# Substitutions in a minibinder against a bacterial pyridoxamine 5'-phosphate oxidase N-terminal domain-containing protein

A loop phenylalanine, set among isoleucines, tyrosines and a proline, distinguishes this site on the target, a bacterial pyridoxamine 5'-phosphate oxidase N-terminal domain-containing protein. All structures and binding effects described here are computed and await experimental confirmation.

Target sequence: MSDEIKKEILSYLSGHLYLNLATINSNDPAQPHVSTVAYVNEGFDLYFATSVKSRKFANLKNNPKVALTIDEDEADWMKITGLQIEGEAEVVKEDQLPSVFGIYSDKFPIIKTFPANPDYRFIKITPREAWMLDYRKGFAHRDYLEL

Starting 69-residue binder: MTFFEWLFTLDEETQKKELKAWLKANIEKIGDSDPEVVRFLKSLLKQVDDVEANDILNALFKLFFDDDD

Here is the predicted structure of the unmutated complex.
Amino acid sequence: MSDEIKKEILSYLSGHLYLNLATINSNDPAQPHVSTVAYVNEGFDLYFATSVKSRKFANLKNNPKVALTIDEDEADWMKITGLQIEGEAEVVKEDQLPSVFGIYSDKFPIIKTFPANPDYRFIKITPREAWMLDYRKGFAHRDYLEL
Amino acid sequence: MTFFEWLFTLDEETQKKELKAWLKANIEKIGDSDPEVVRFLKSLLKQVDDVEANDILNALFKLFFDDDD
């Protein structure tokens, strides 16, 4: 059962392009900040890139806790799917940059045409908890995984 | 050398010509595999004559990497 849920979540991660990221605002921890980012995965680990000048970067520098969703606009209520994740984010270390860029450029080949930009950093999200919504298994069906 | 590194070696008029061709090629290549990216590239194609090529690059970075201010 746990292995089946893991495979389902991994398939869902690999099958999508964007996630909705929630971060804790550095200037007001009671005020959530949310944004959409392109992402890639390697196993359960997620990666995205952002400018060092972005609000999300400042937020993550101050507090690494994140939540995120990946879902689809689905009109058929019996087919609704979605993934909710809570975890922690950190800046990708220099020795991991070539590997992360490789995964990223495999998913989004157009970025191979971009020049290097020193204002950007890759961010790694390490999931701790996941909830997999899949109404195809029954209305409101939701599986839980601790990572 | 990346496409944009090469592009920025050219004069402005040639940059716009080559950038339009590059955008059209990528719109065709990506096609239905990512309709949202195609819509975005089409919107950039409409703006090439009105902005600098660096503005187009920055918009592309924003799509894939940075989503805000």
């Amino acid at each position: 059962m746990s292995d089946e849920i893991k495979k389902e979540i991994l398939s869902y991660l690999s099958g999508h392009l964007y996630l909705n990221l929630a971060t804790i605002n550095s200037n007001d921890p009671a005020q959530p900040h949310v944004s959409t980012v392109a992402y890639v995965n390697e196993g359960f680990d997620l990666y995205f890139a952002t400018s060092v000048k972005s609000r999300k970067f400042a937020n993550l520098k101050n507090n690494p806790k994140v939540a995120l969703t990946i879902d689809e606009d689905e009109a058929d209520w019996m087919k609704i799917t979605g993934l909710q994740i809570e975890g922690e984010a950190e800046v990708v270390k220099e020795d991991q940059l070539p590997s992360v860029f490789g995964i990223y450029s495999d998913k989004f080949p157009i970025i191979k045409t971009f020049p290097a930009n020193p204002d950007y950093r890759f961010i790694k999200i390490t999931p701790r908890e996941a909830w997999m919504l899949d109404y195809r298994k029954g209305f409101a069906h939701r599986d839980y995984l601790e990572l | 050398m990346t496409f944009f590194e090469w592009l920025f070696t050219l004069d402005e008029e040639t940059q716009k010509k080559e950038l339009k061709a590059w955008l059209k090629a990528n719109i065709e290549k990506i096609g239905d595999s990512d309709p949202e990216v195609v819509r975005f590239l089409k919107s950039l194609l409409k703006q090439v004559d009105d902005v600098e090529a660096n503005d187009i690059l920055n918009a592309l970075f924003k799509l894939f990497f940075d989503d805000d201010d």

That phenylalanine, target F114, initially meets the binder's N-terminal region and its fourth helix. Binder helix 2 rests against target I110, while an acidic C-terminal tail reaches target R55 and K56. Each variant is compared with the parent sequence, meaning the best design at that point.

## D34Q

With D34Q, predicted binding improves. The aspartate, in a binder loop, only grazes target L17 and Y18, whereas glutamine hydrogen-bonds to the backbone of target K107 and lies against F108. A longer, neutral amide plausibly suits this spot because it can donate a hydrogen bond to a backbone carbonyl, which a carboxylate cannot. The substitution is carried forward.

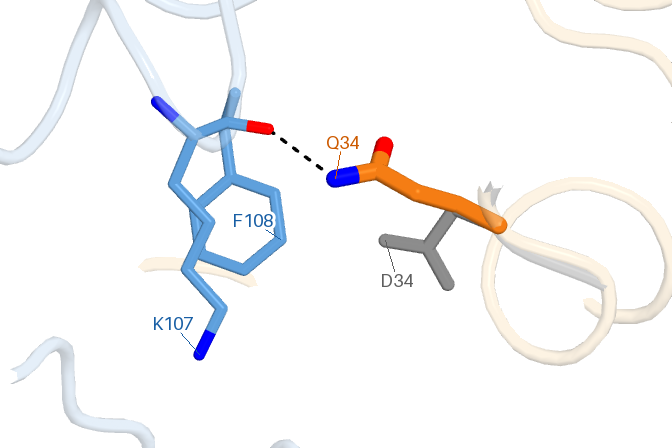
D34Q near target K107 and F108, with the old binder laid onto the new pose, the old side chain gray, the new one orange and target residues blue. Dashes in these pictures mark polar contacts in a single prediction; the description keeps to bonds found in a majority of the models.

## F3V

For F3V, the prediction is much worse binding. F3, in binder helix 1, rests on target T113, and with valine the binder has no reliable placement. Valine is shorter and, being β-branched, less suited to a helix, so either lost packing or a disturbed fold could be responsible. F3 stays.

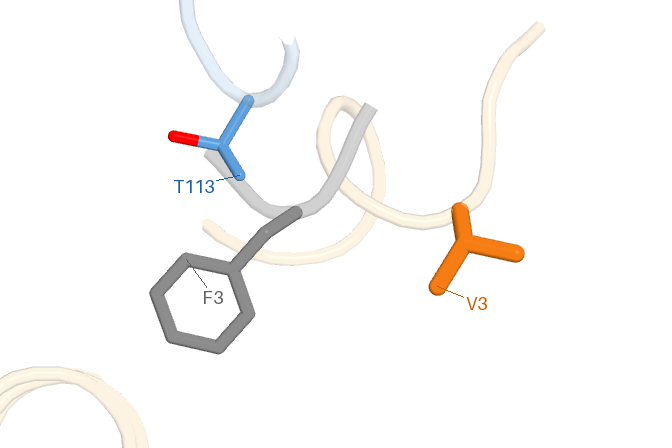
F3V beside target T113, with the variant laid onto the earlier design's pose.

## F64N

The binder bearing F64N is predicted to engage the target far less tightly than the parent sequence does. From binder helix 4, F64 fits among target F108, I110, I111 and F114. The variant yields no dependable complex, presumably because a small polar amide cannot fill this hydrophobic cluster and is costly to remove from water. F64 is retained.

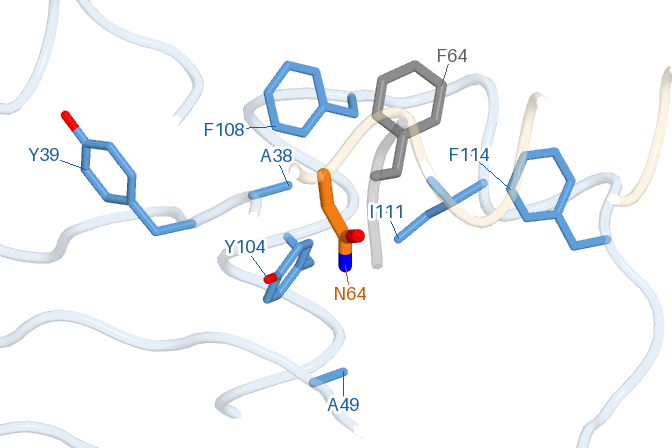
F64N superposed on the earlier design's pose, among target residues including Y104, F108, I111 and F114.

## F65L

Consider F65L, which worsens modelled binding. F65, at the end of binder helix 4, contacts target A49, Y104, I111, F114, Y120 and F122. Leucine no longer reaches I111 or F122, and packing elsewhere, including that of binder Q34 on target F108, also lapses. Hydrophobic character alone appears insufficient without the ring's reach, and the substitution is dropped.

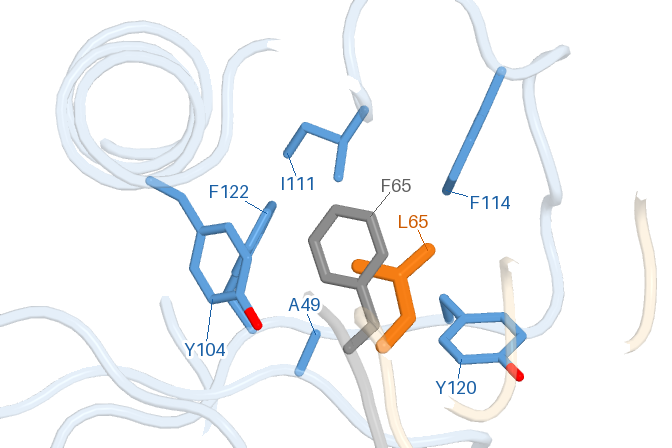
F65L among target A49, Y104, I111, F114, Y120 and F122.

## F65G

F65G is flagged as probably looser than the parent sequence in the prediction. Glycine gives up all of the ring's packing and merely skirts target T36, V37 and K56. Binder D66 gains hydrogen bonds to target Y120 and the S51 backbone, while binder Q34 loses its bond to target K107. The gains apparently cannot offset a vacated pocket, so F65 remains.

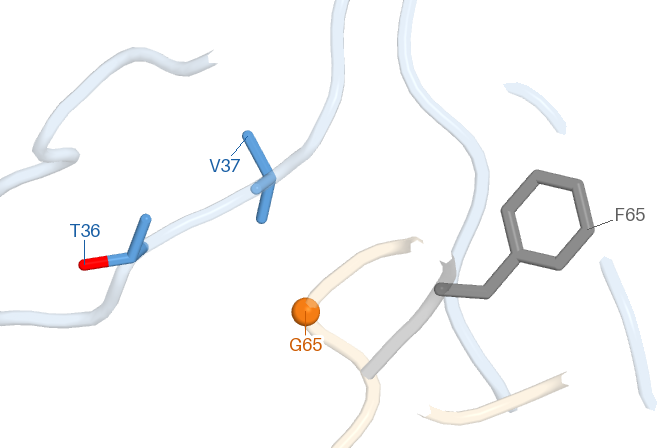
F65G near target T36 and V37, with the old binder laid onto the new pose.

## F61D

In the case of F61D, predicted binding suffers severely. F61, on binder helix 4, lies against target F114, N117 and Y120, and the aspartate variant cannot be placed with confidence. A likely reason is the cost of burying a negative charge against a largely nonpolar surface. The parent sequence is unchanged.

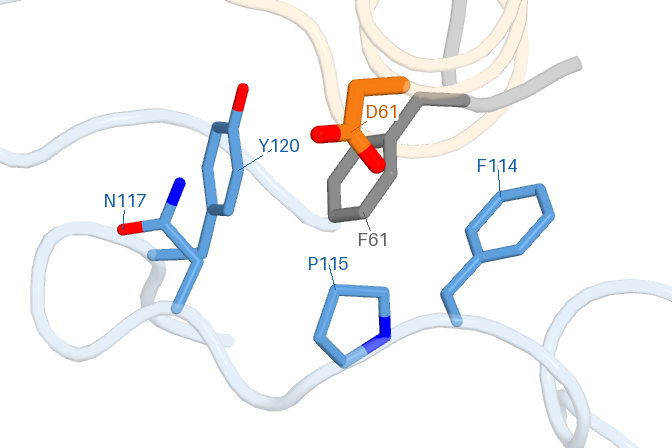
F61D with target F114, P115, N117 and Y120.

## F64M

The computed call on F64M is far worse. Methionine is hydrophobic, yet no credible binding mode emerges once it replaces the ring nestled among target F108, I110, I111 and F114. Taken with F64N, this suggests that the position needs the flat, rigid shape of phenylalanine as well as its nonpolar character. F64 again stays.

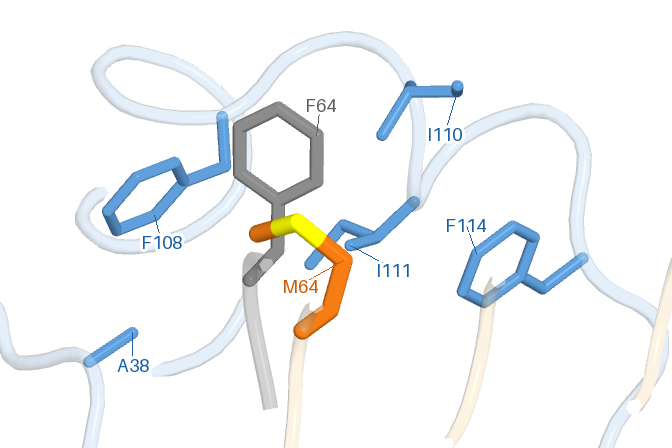
F64M among target A38, F108, I110, I111 and F114.

## F4Y

The binder carrying F4Y is expected to hold the target much less tightly than the parent sequence does. F4, in binder helix 1, touches target T113 and F114 and shares a backbone hydrogen bond with T113. Tyrosine adds only a hydroxyl, yet the binder's placement becomes uncertain. That group may lack room or a polar partner, although the contacts do not establish this. F4 is kept.

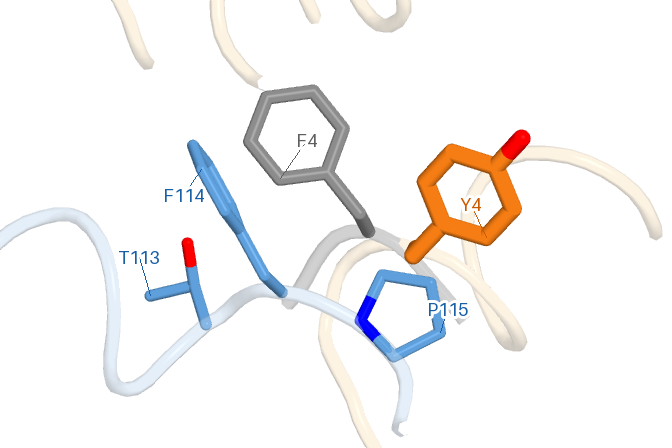
F4Y beside target T113, F114 and P115.

## L63F

Consider L63F, which improves predicted binding. Leucine and phenylalanine at this position of binder helix 4 each lie against target Y18, but a ring may offer the tyrosine a broader, aromatic contact. Elsewhere, binder F61 picks up target P115 while other contacts are lost, including a hydrogen bond from binder T2, so the explanation is tentative. F63 joins the parent sequence.

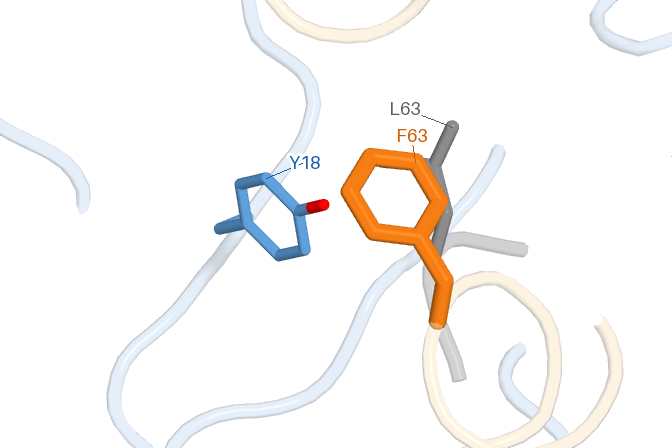
L63F next to target Y18.

## F63M

F63M registers in the model as probably looser than the parent sequence. Where phenylalanine sits against target Y18, methionine only brushes Y18 and A38, and renewed contact between binder W22 and target T113 does not compensate. With leucine and methionine both ranking below phenylalanine, an aromatic partner seems to suit Y18. F63 is retained.

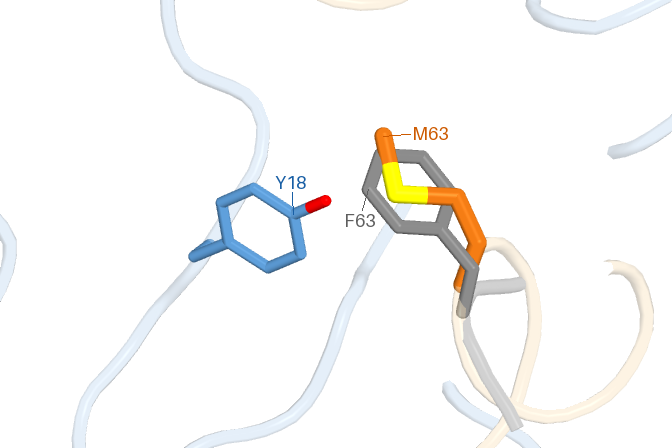
F63M next to target Y18.

## W22F

With W22F, computed binding improves. Tryptophan in binder helix 2 contacts target I110, whereas phenylalanine contacts T113 as well. Binder F4 also regains target T113 and binder L57 regains target F114, although binder F61 leaves target P115. Removing bulk may let the neighboring helices settle more closely on the target. The substitution is adopted.

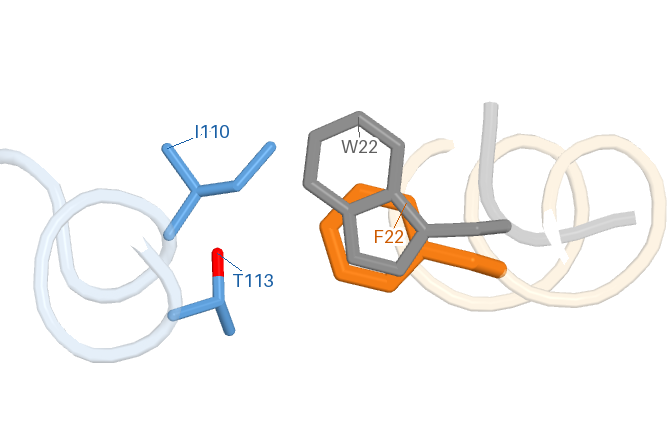
W22F with target I110 and T113.

## F65A

For F65A, the prediction is worse binding. Alanine contacts target A49 and Y120 but cannot reach Y104, I111, F114 or F122, and binder F61 shifts from target Y120 to P115. As with leucine and glycine, a smaller residue appears to leave the pocket underfilled. F65 stays.

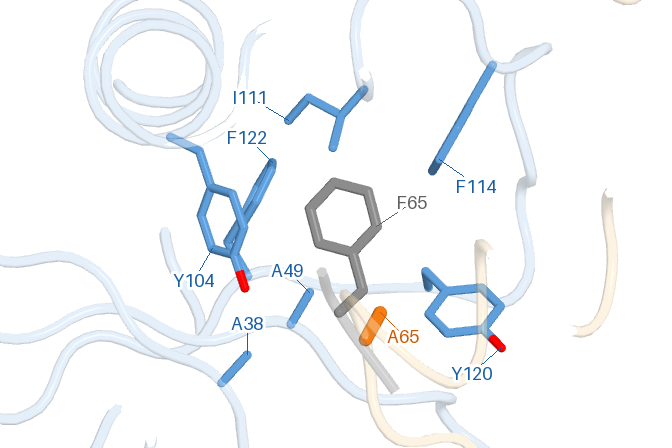
F65A among target residues including A49, Y104, I111, F114, Y120 and F122.

## F22T

The binder bearing F22T is predicted to engage the target about as tightly as the parent sequence does. Threonine loses target I110 and scarcely meets T113. Meanwhile, binder T2 and E5 gain hydrogen bonds to the backbones of target F114 and A116, respectively, which may balance the loss. A ring thus seems dispensable here, but without an advantage for threonine, F22 remains.

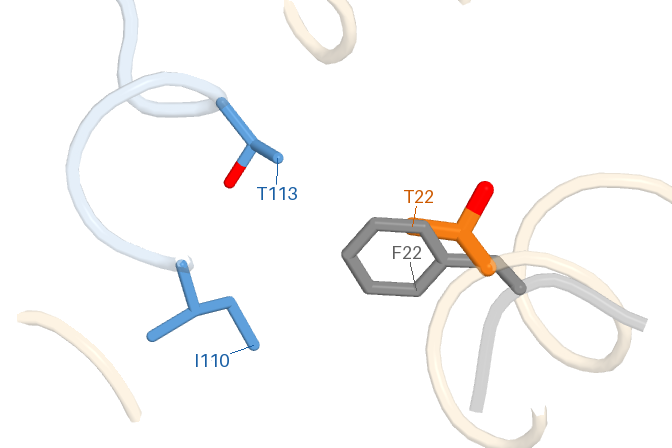
F22T with target I110 and T113.

## D67L

Consider D67L, which strengthens modelled binding. The aspartate, in the binder's tail, makes only marginal contact with target K56 in the parent sequence, whereas leucine settles against target Y18 and T36. Backbone hydrogen bonds also appear between binder F65 and target A38, and between binder D68 and target T36. A nonpolar anchor may hold the tail where it can pair with this target strand. L67 is carried forward.

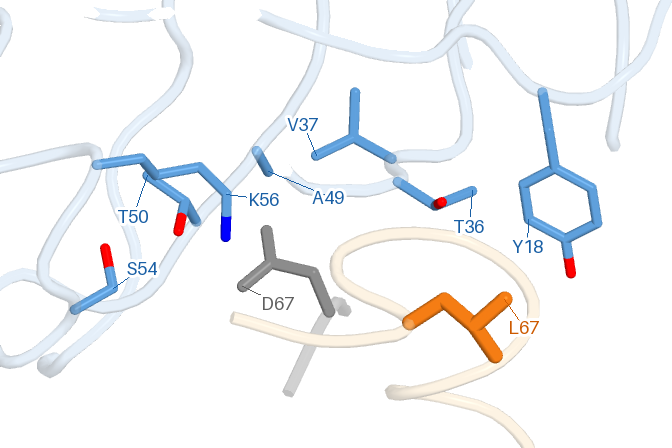
D67L among target residues including Y18, T36, V37 and K56.

## E36A

E36A is flagged as probably indistinguishable from the parent sequence in predicted binding. Glutamate and alanine at this position in binder helix 3 both lie at the fringe of target L17, and no other contacts change. The side chain appears to contribute little to the interface, and E36 is left in place.

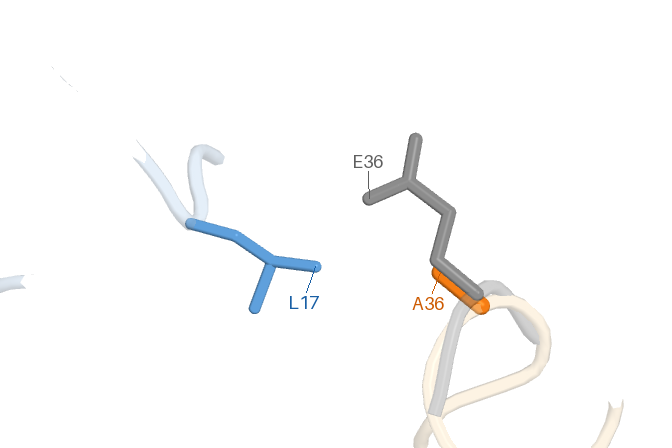
E36A near target L17.

## F61L

In the case of F61L, predicted binding is essentially unaffected. Leucine keeps the contact with target F114 but gives up N117 and Y120. Set beside F61D, this suggests that nonpolar cover for F114 matters more here than the full reach of a ring. The parent sequence keeps F61.

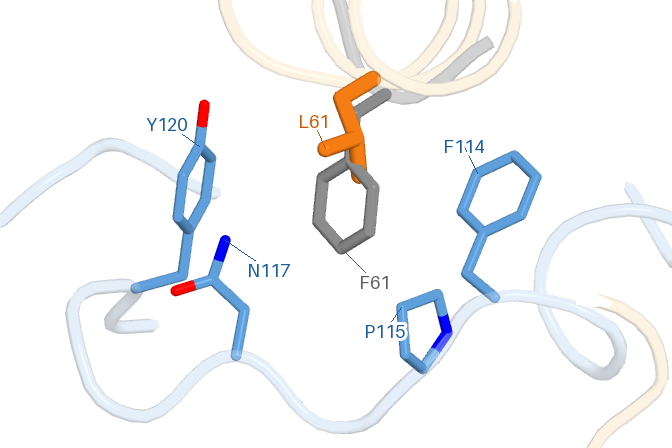
F61L with target F114, P115, N117 and Y120.

## D68S

The computed call on D68S is better. Serine in the binder's tail preserves the hydrogen bonds to the target T36 backbone and from its own backbone to target K56, while losing the aspartate's packing against target S35 and T36. The contacts do not explain the gain, though a neutral hydroxyl may be cheaper than a carboxylate to bring against the strand. S68 is adopted.

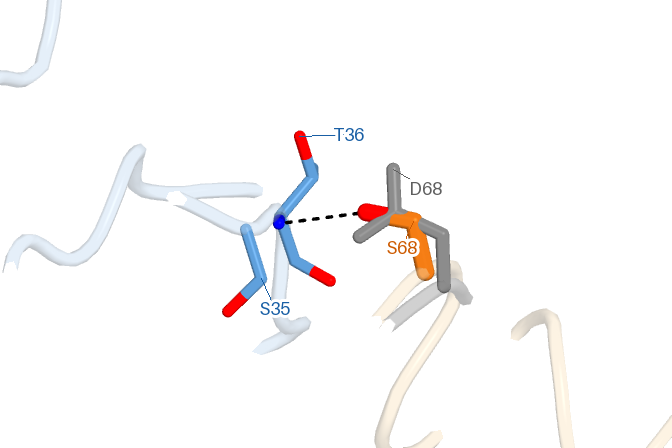
D68S beside target S35 and T36.

## W22F, D34Q, L63F, D67L and D68S together

The best design overall combines these substitutions. It is predicted to bind far better than the starting binder, and its interface is modelled with confidence.

Final sequence: MTFFEWLFTLDEETQKKELKAFLKANIEKIGDSQPEVVRFLKSLLKQVDDVEANDILNALFKFFFDLSD

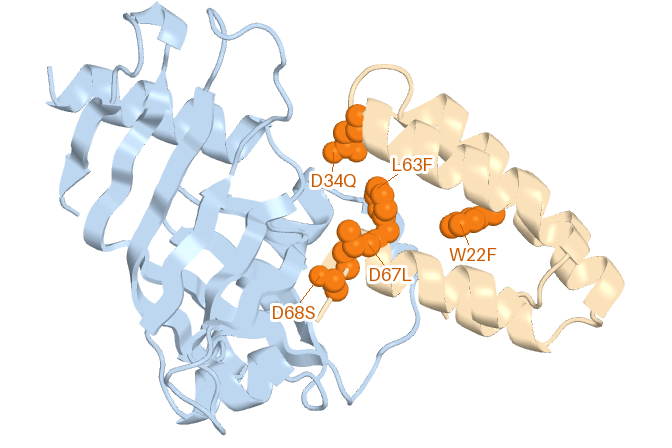
The whole final complex, with the target pale blue, the binder pale orange and side chains that differ from the start shown as orange spheres.

The predictions favor an aromatic core around target F114, with phenylalanine at binder positions 3 and 4 along the target's T113–P115 segment, at 64 in the cluster around target F108 and I111, and at 65 reaching target Y104 and F122. Binder position 61 accepts either phenylalanine or leucine. Around this core, they favor a ring at binder position 63 against target Y18, glutamine at 34 for the target K107 backbone, and leucine at 67 followed by serine at 68 along the target's T36 strand. Binder position 22 does well with phenylalanine or threonine, both smaller than tryptophan, and position 36 tolerates alanine.

The binder substitutions most strongly disfavored are valine at 3, tyrosine at 4, aspartate at 61, and asparagine or methionine at 64. Smaller residues at 65 and methionine at 63 also weaken predicted binding. Despite the basic target residues near the tail, the predictions prefer uncharged residues to aspartate at binder positions 67 and 68.